Scientist: A tryptophan on a loop marks this site, next to strands bearing aromatic and acidic side chains. The target is a pyocin S6 family toxin immunity protein from the Pseudomonas syringae group, and the design is a helical minibinder of 80 residues.

Target: MAERHRNTVEVIFLSISGFYSDSWDDSLQYEGDITQELEPGVLAAMGWASMQHVPPDEHILTADQVKAVMKILGDPVRNDLVYYIGASVKRIPLPS

Starting binder: NPAEIAILKFQPLLPKVREAIQLAINSELTEEELKKAIAEFKEEFKEIAIDMGDETARESKARFGHQINKLEAAWEENNQ

Modelled complex:
């Protein structure tokens, strides 16, 4: 008899990360998840037509892209960081 | 436990990328070696990430991507 305790669905979303630009410290300094409401503006700032055009890898942001995306998120730009954006996955329980 | 195995596999991956960064800084990595290394690192991470928990996979992807970008930049700066 197979045991099933829960089913999940994968949700793909954009996540932005920041790291020190010139340091041996490679710990994550900034993390921002892009909500569904903000996703179209962020895609436009990156020049991506839709989520399916997002590269599978982490993509480095230009200075202009950082300014645009962080304004959308309502967070200050830190000049000591380099920023990346990429598609991330989270698994949530299926509604019944 | 697949998640524990995935974490153990990730532990040595970042040091491998850092070693490649040092080779690139020293101009000891050819373009073909760079391309092969990056492809292999990405495939290894992809397989590892399947079994990670969501939060760990997200952080690990960001850290991995940062190191790959550092590798590419180091190679470009030292192999022109």
């Amino acid at each position: 008899m197979a045991e099933r305790h829960r089913n999940t669905v994968e949700v793909i979303f954009l996540s932005i990360s920041g790291f020190y630009s010139d340091s041996w410290d490679d710990s994550l300094q900034y993390e921002g998840d892009i909500t569904q409401e903000l996703e179209p503006g962020v895609l436009a700032a990156m020049g991506w037509a839709s989520m399916q055009h997002v590269p599978p890898d982490e993509h480095i942001l230009t200075a202009d892209q950082v300014k645009a995306v962080m304004k959308i998120l309502g967070d200050p730009v830190r000049n000591d960081l380099v920023y990346y954006i990429g598609a991330s996955v989270k698994r949530i329980p299926l509604p019944s | 436990n697949p998640a524990e195995i995935a974490i153990l596999k990730f532990q040595p991956l970042l040091p491998k990328v850092r070693e490649a960064i040092q080779l690139a800084i020293n101009s000891e990595l050819t373009e073909e070696e760079l391309k092969k290394a990056i492809a292999e690192f990405k495939e290894e991470f992809k397989e590892i990430a399947i079994d990670m928990g969501d939060e760990t996979a997200r952080e690990s992807k960001a850290r991995f991507g940062h190191q790959i970008n550092k590798l590419e930049a180091a190679w470009e700066e030292n192999n022109q």

Colleague: All the structures and binding outcomes we discuss come from a model, and none is measured. Each step mutates the template, meaning the best design so far.

Scientist: What does Asp54Glu + His66Lys do, in the binder's third helix?

Colleague: It brings a large predicted loss. In the template, Asp54 pairs with target Arg91 and hydrogen-bonds to its backbone, while His66 rests against target Phe19 and Tyr84, hydrogen-bonding to the tyrosine. The mutant cannot be placed reliably, so neither mutation can be singled out. The starting design stays.

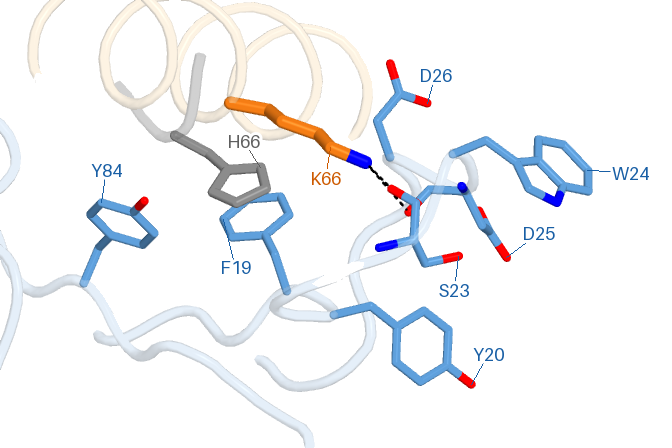
His66Lys near target Phe19, Trp24 and Tyr84, with the old side chain gray, the new one orange and target residues blue. Only one of the repeated predictions is pictured each time, with dashes for its possible hydrogen bonds; only those that persist from model to model count as bonds in the text.

Scientist: And Arg18Lys, in the first helix?

Colleague: That is a predicted gain, and it becomes the template. Both side chains form a salt bridge with Asp26 on a target loop. Lysine may fit the spacing better, but the contacts show no difference.

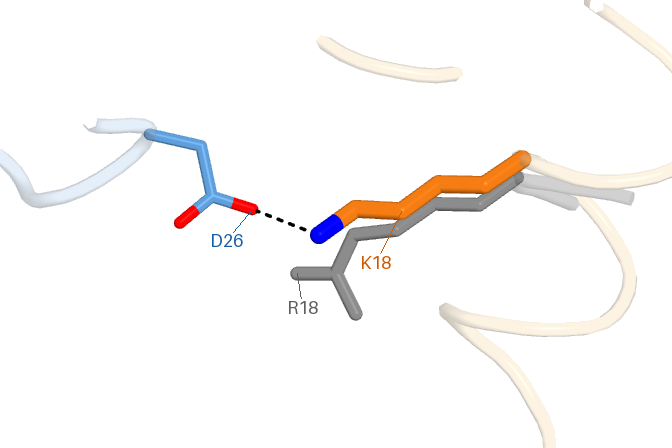
Arg18Lys beside target Asp26.

Scientist: What about Lys18Arg + Arg63Lys + Gln67Leu?

Colleague: The binder is less likely to bind, by the model, so the template stands. Position 18 still pairs with target Asp26, and 63 still leans on target Phe19. Leu67 sets a nonpolar group against Asp26, which glutamine only grazes. Undoing the previous gain may contribute.

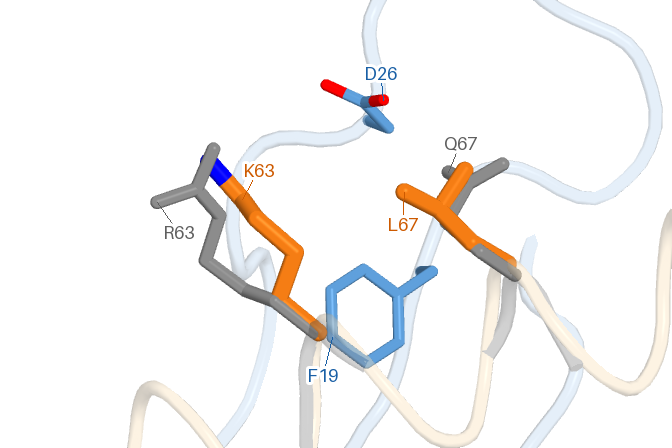
Arg63Lys + Gln67Leu with target Phe19 and Asp26.

Scientist: How does Lys42Thr fare, in the second helix?

Colleague: The prediction is essentially unchanged, and Lys42 stays. Its salt bridge to target Asp57 gives way to a faint contact from the short, neutral threonine, which suggests that this bridge contributes little.

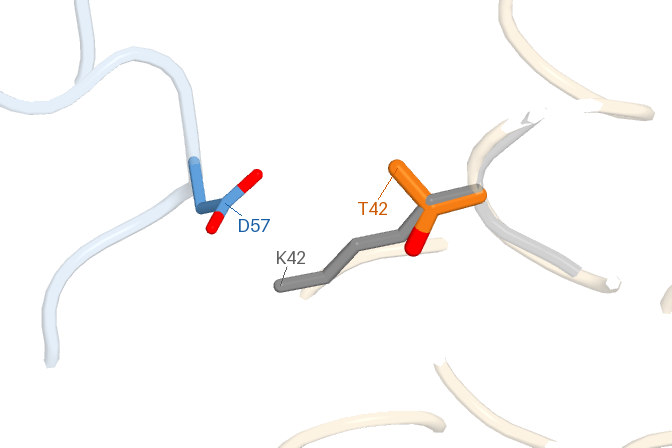
Lys42Thr beside target Asp57.

Scientist: And Arg58Lys, in the third helix?

Colleague: A large predicted loss, so it is set aside. Arg58 lies across target Phe13, Ser15, Glu31 and Ser88, with salt bridges to Glu31 and Asp33. Lysine keeps most of that, but the binder shifts. Its Phe45 and Ala49 meet the target loop from Pro56 to Glu58, while its Asp54 loses packing against target Lys90 and Arg91 and the backbone hydrogen bond. The new contacts apparently fail to compensate.

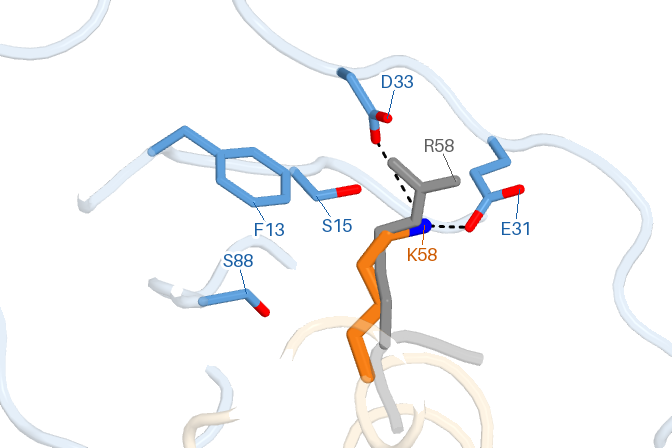
Arg58Lys among target Phe13, Ser15, Glu31, Asp33 and Ser88.

Scientist: What happens with Arg58Lys + Asn69His?

Colleague: Predicted binding is about level with the template, which we keep. Lys58 again pairs with both acids. His69 gives up asparagine's hydrogen bond to the backbone of target Glu58, but touches target Ile60 as well as Tyr84. Since Arg58Lys alone is costly, histidine seems to offset it, perhaps through the ring's broader packing.

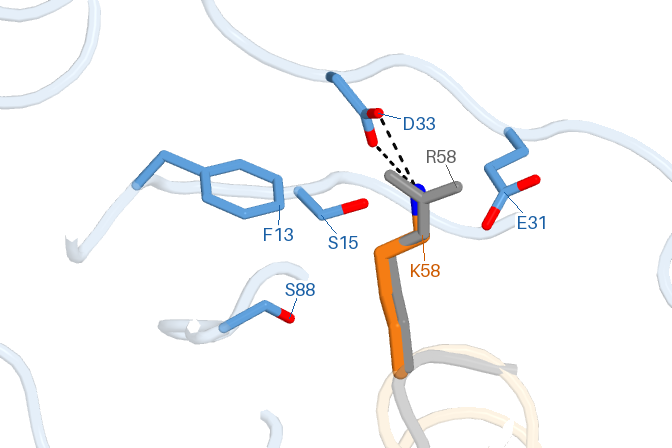
Arg58Lys with target Phe13, Glu31 and Asp33.

Scientist: How about Glu59Phe + Lys61Glu?

Colleague: By the model, this is far less likely to bind, and it is dropped. In the template, Glu59 touches target Leu28, and Lys61 pairs with target Glu58 and donates a hydrogen bond to the backbone of Ala87. The mutant has no dependable placement. Reversing a charge beside an acid is a plausible cause, though the bulky phenylalanine could also matter.

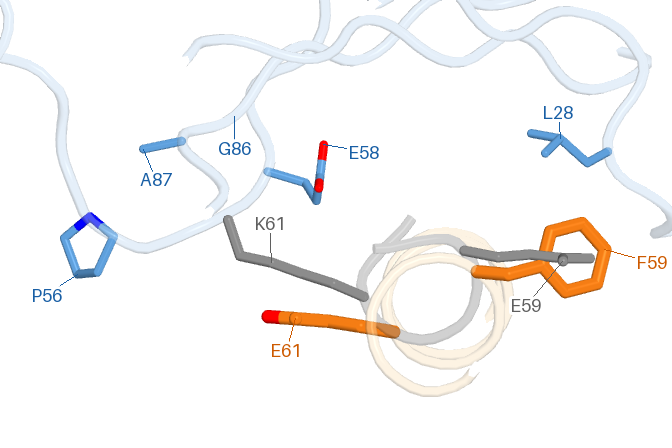
Glu59Phe + Lys61Glu near target Leu28, Glu58 and Ala87.

Scientist: And Arg63Phe + Gly65Ser?

Colleague: The predicted loss is large, so neither is kept. Phe63 retains the contact with target Phe19 and also meets Asp26, whose charge it cannot complement. Ser65 presses against target Glu58 and Tyr84, where glycine only brushes Glu58. Farther away, binder Asp54 loses its salt bridge to target Arg91. Added bulk at either position may disturb how the helix sits.

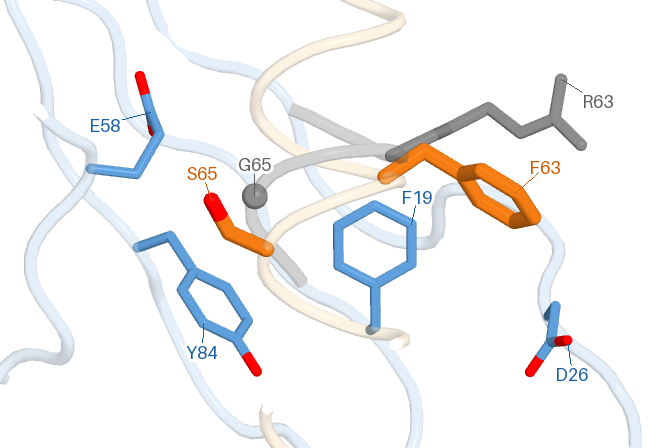
Arg63Phe + Gly65Ser with target Phe19, Asp26, Glu58 and Tyr84.

Scientist: What does Pro2Leu do, at the start of the first helix?

Colleague: It gives a large predicted loss, and proline stays. Neither residue touches the target consistently, yet binder Asp54 loses its backbone hydrogen bond to target Arg91, and binder Lys61 its salt bridge to target Glu58. Local contacts do not explain this.

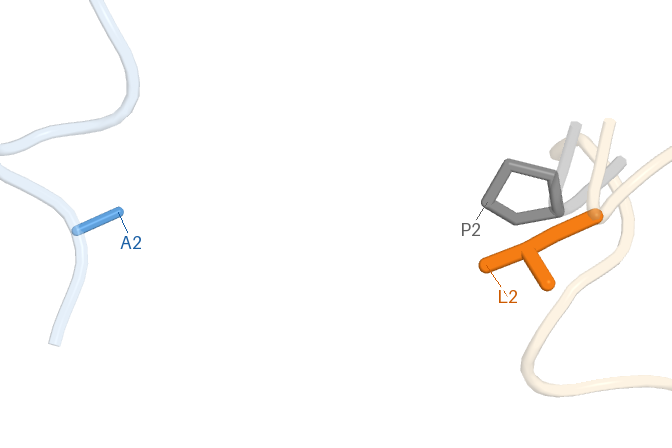
Pro2Leu with target Ala2.

Scientist: And Met52Gln, in the loop before the third helix?

Colleague: That design is much less likely to bind, by the model, and is discarded. Methionine skims target Arg91, whereas glutamine makes no lasting contact. Nearby, binder Asp54 loses its packing against target Lys90 and Arg91 and its backbone hydrogen bond. Methionine may help position this end of the helix.

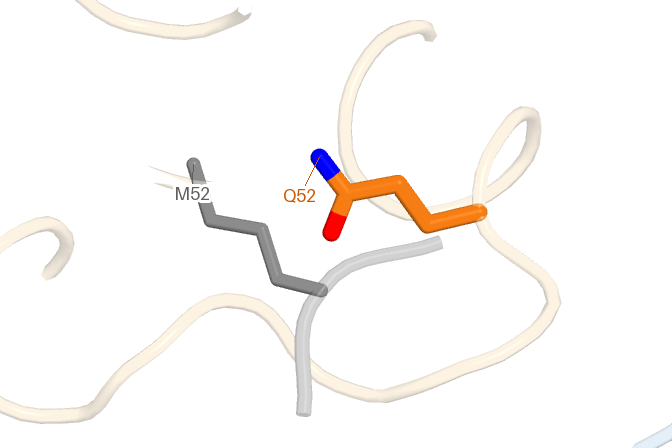
Met52Gln, with the old binder laid onto the new pose and no target residue near enough to draw.

Scientist: What comes of Arg58Lys + Glu59Gln?

Colleague: A predicted gain, and both join Lys18 in the template. Lys58 keeps the salt bridges to target Glu31 and Asp33 and lies snugly against both. Gln59 still touches target Leu28 and adds a hydrogen bond to Glu31, although binder Glu55 now sits near both acids. Given how Arg58Lys fares alone, trading a negative charge for a hydrogen-bond donor probably makes the difference, at least alongside lysine.

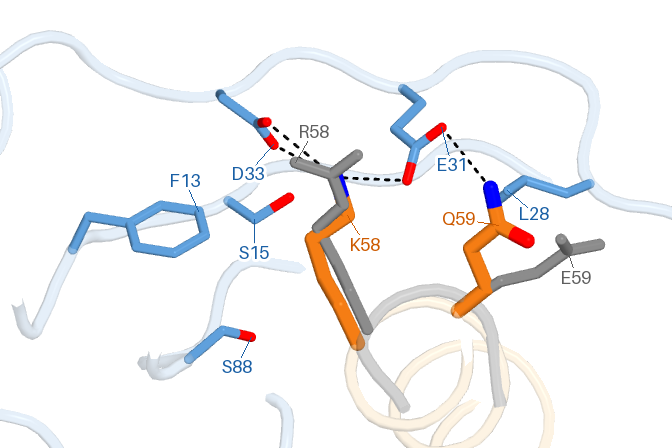
Arg58Lys + Glu59Gln among target Phe13, Leu28, Glu31 and Asp33.

Scientist: How does Gly65Glu + Asn69Met compare?

Colleague: It shows a large predicted loss, leaving the template as it is. Met69 keeps asparagine's contact with target Tyr84, but Glu65 pushes a carboxylate against target Glu58 and close to Asp57. Binder Lys61 loses its bonds to target Glu58 and Ala87. Repulsion and crowding at this acidic loop are reasonable suspects.

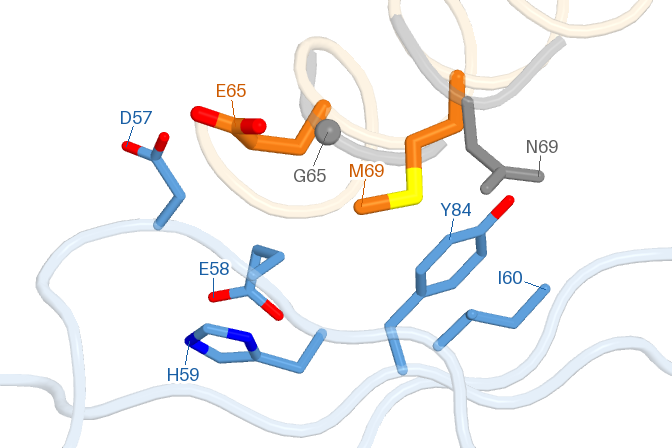
Gly65Glu + Asn69Met near target Asp57, Glu58, Ile60 and Tyr84.

Scientist: And Arg63Lys by itself?

Colleague: Predicted binding hardly moves, so arginine remains. Either long, positive side chain can lie against target Phe19. This suggests that the earlier loss with Lys18Arg + Arg63Lys + Gln67Leu owes more to the other mutations, although the template differs.

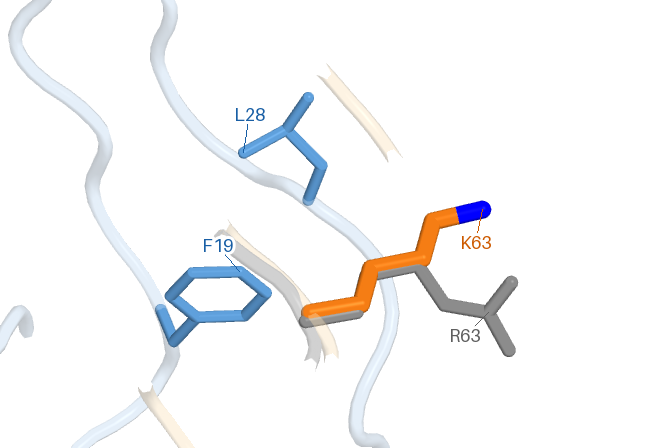
Arg63Lys beside target Phe19 and Leu28.

Scientist: What about Asp54Glu + Gln67Leu?

Colleague: It is about as likely to bind, by the model, and is not adopted. Glu54 keeps the backbone hydrogen bond to target Arg91 but loses the salt bridge. Leu67 replaces a hydrogen bond to target Asp26 with simple packing. Meanwhile, binder Lys18 and Ile21 reach target Trp24, and binder Arg63 pairs with Asp26, possibly balancing those losses.

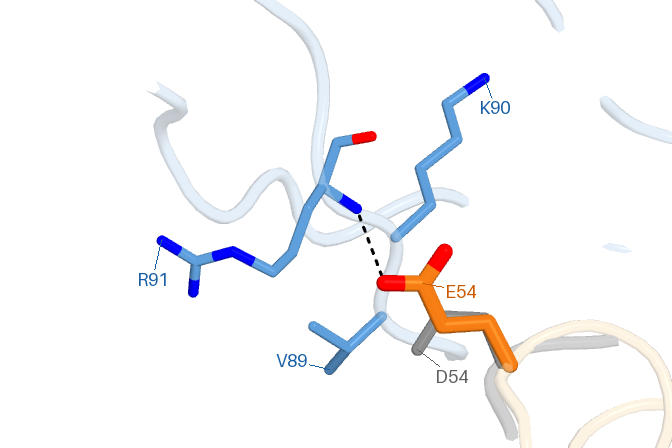
Asp54Glu alongside target Val89, Lys90 and Arg91.

Scientist: And Lys18Arg + Gly65Asn?

Colleague: This step is a predicted loss, so the template holds. Arg18 preserves the salt bridge to target Asp26. Asn65 contacts target Glu58 more fully than glycine does, and binder Lys61 loses its hold on that acid. Both the return to arginine and the apparent displacement of Lys61 could contribute.

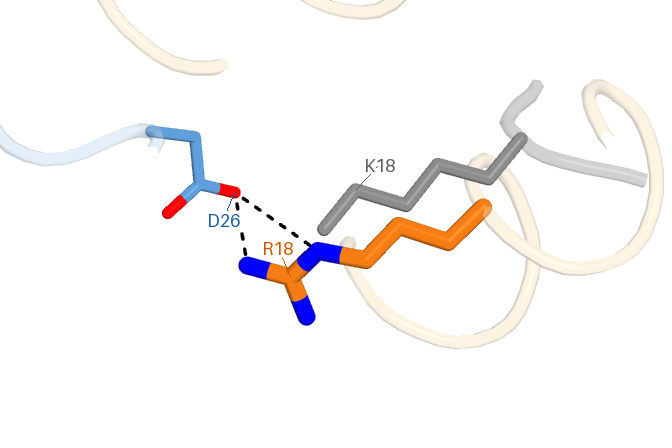
Lys18Arg beside target Asp26.

Scientist: What does His66Trp + Gln67Arg + Asn69Met give?

Colleague: A large predicted loss, and none carries forward. The template has His66 against target Phe19 and Tyr84, Gln67 bonded to target Asp26, and Asn69 against Tyr84. The mutant's position is too uncertain to read contacts from. Its larger side chains may overfill this aromatic patch.

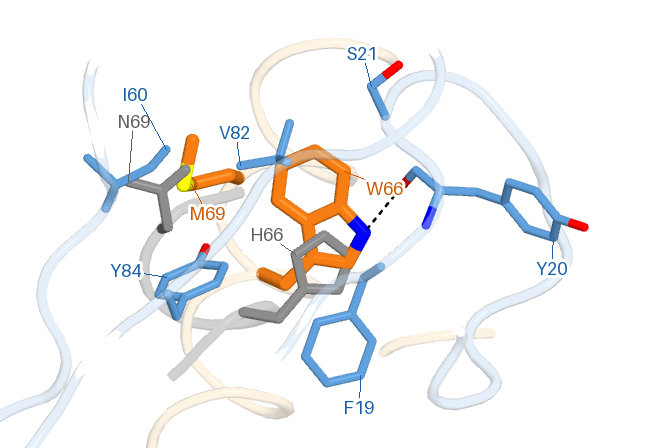
His66Trp + Asn69Met near target Phe19, Ile60, Val82 and Tyr84.

Scientist: How about Lys61Leu + Arg63Trp + Asn69Tyr?

Colleague: The model makes binding far less likely, and the template is retained. No trustworthy arrangement emerges. Leucine cannot reproduce Lys61's salt bridge to target Glu58 or its hydrogen bonds to the backbones of Pro56 and Ala87. The new rings might also crowd target Phe19 and Tyr84, where Arg63 and Asn69 normally rest.

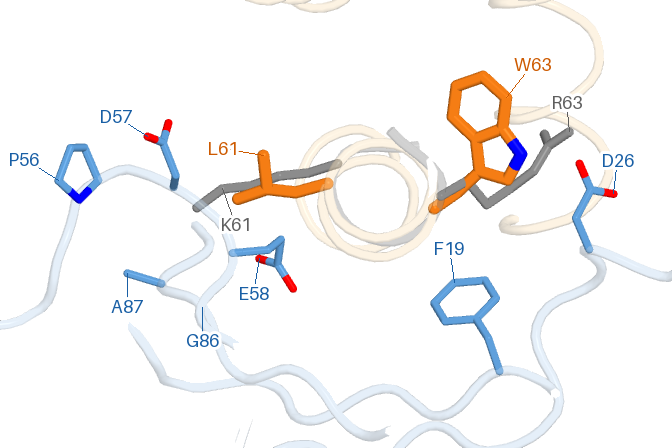
Lys61Leu + Arg63Trp, laid onto the earlier design's pose, near target Phe19, Asp26, Glu58 and Ala87.

Scientist: And Ala62Leu + His66Leu?

Colleague: Here the predicted loss is large, and both are rejected. Ala62 and His66 share target Phe19 in the template, but the mutant finds no convincing position. Leucine may be too big at 62, and at 66 it cannot hydrogen-bond to target Tyr84. An aromatic surface does not necessarily reward more hydrophobic bulk.

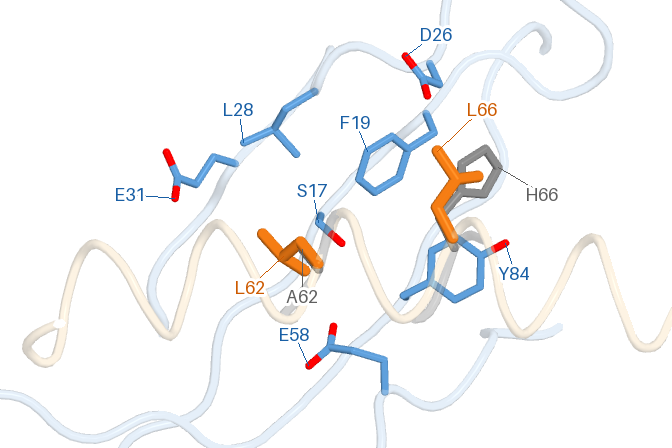
Ala62Leu + His66Leu, laid onto the earlier design's pose, near target Phe19, Leu28 and Tyr84.

Scientist: What happens with Gln22Ile + Gly53Asp + Gln67Asn?

Colleague: The binder is more likely to bind, by the model, and all three enter the template. Where Gln22 has no stable contact, Ile22 settles against target Trp24, joined by binder Lys18 and Ile21. Asn67 keeps the hydrogen bond to target Asp26, and binder Arg63 adds one to that residue's backbone. Loop position 53 has no regular partner before or after. Covering the tryptophan's broad ring with nonpolar groups plausibly helps, but no mutation is isolated.

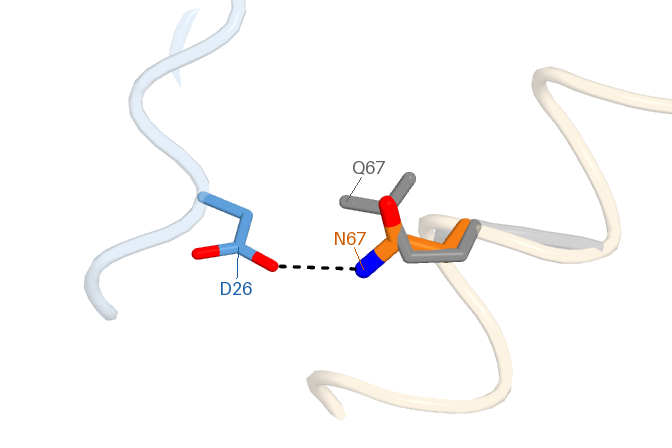
Gln67Asn beside target Asp26.

Scientist: Which design is best overall?

Colleague: That one, with a large predicted gain over the start. It carries Arg18Lys + Gln22Ile + Gly53Asp + Arg58Lys + Glu59Gln + Gln67Asn.

Final binder: NPAEIAILKFQPLLPKVKEAIILAINSELTEEELKKAIAEFKEEFKEIAIDMDDETAKQSKARFGHNINKLEAAWEENNQ

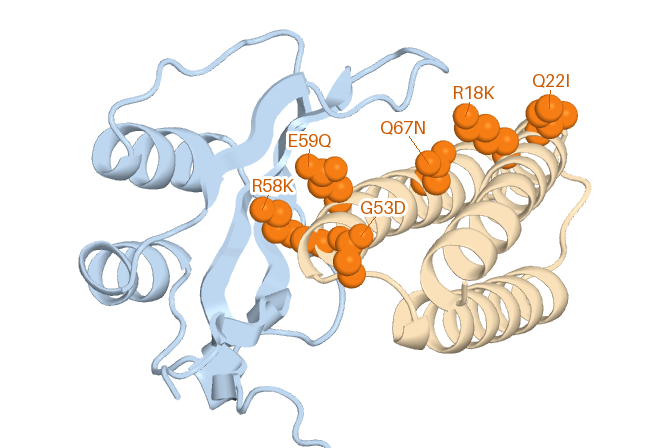
The final complex, with the target pale blue, the binder pale orange and side chains that differ from the start as orange spheres.

Scientist: So what does this target want from a binder?

Colleague: The predictions favor a third helix that meets the target's acids with positive charges and hydrogen-bond donors. That means Lys58 together with Gln59 at target Glu31 and Asp33, Lys61 at target Glu58, and an amide at 67 for target Asp26. Over target Phe19 and Tyr84, they favor small Ala62, arginine or lysine at 63, and His66. An acid at 54 holds the backbone of target Arg91, a bond missing in several large predicted losses. From the first helix, Lys18 pairs with target Asp26, while Ile21 and Ile22 cover target Trp24.

The predictions argue against acids at binder positions 61 and 65, replacing Gly65 more generally, and extra bulk over the aromatic patch, though that evidence comes from combined mutations. They also favor keeping the binder's Pro2 and Met52, despite how little either touches the target.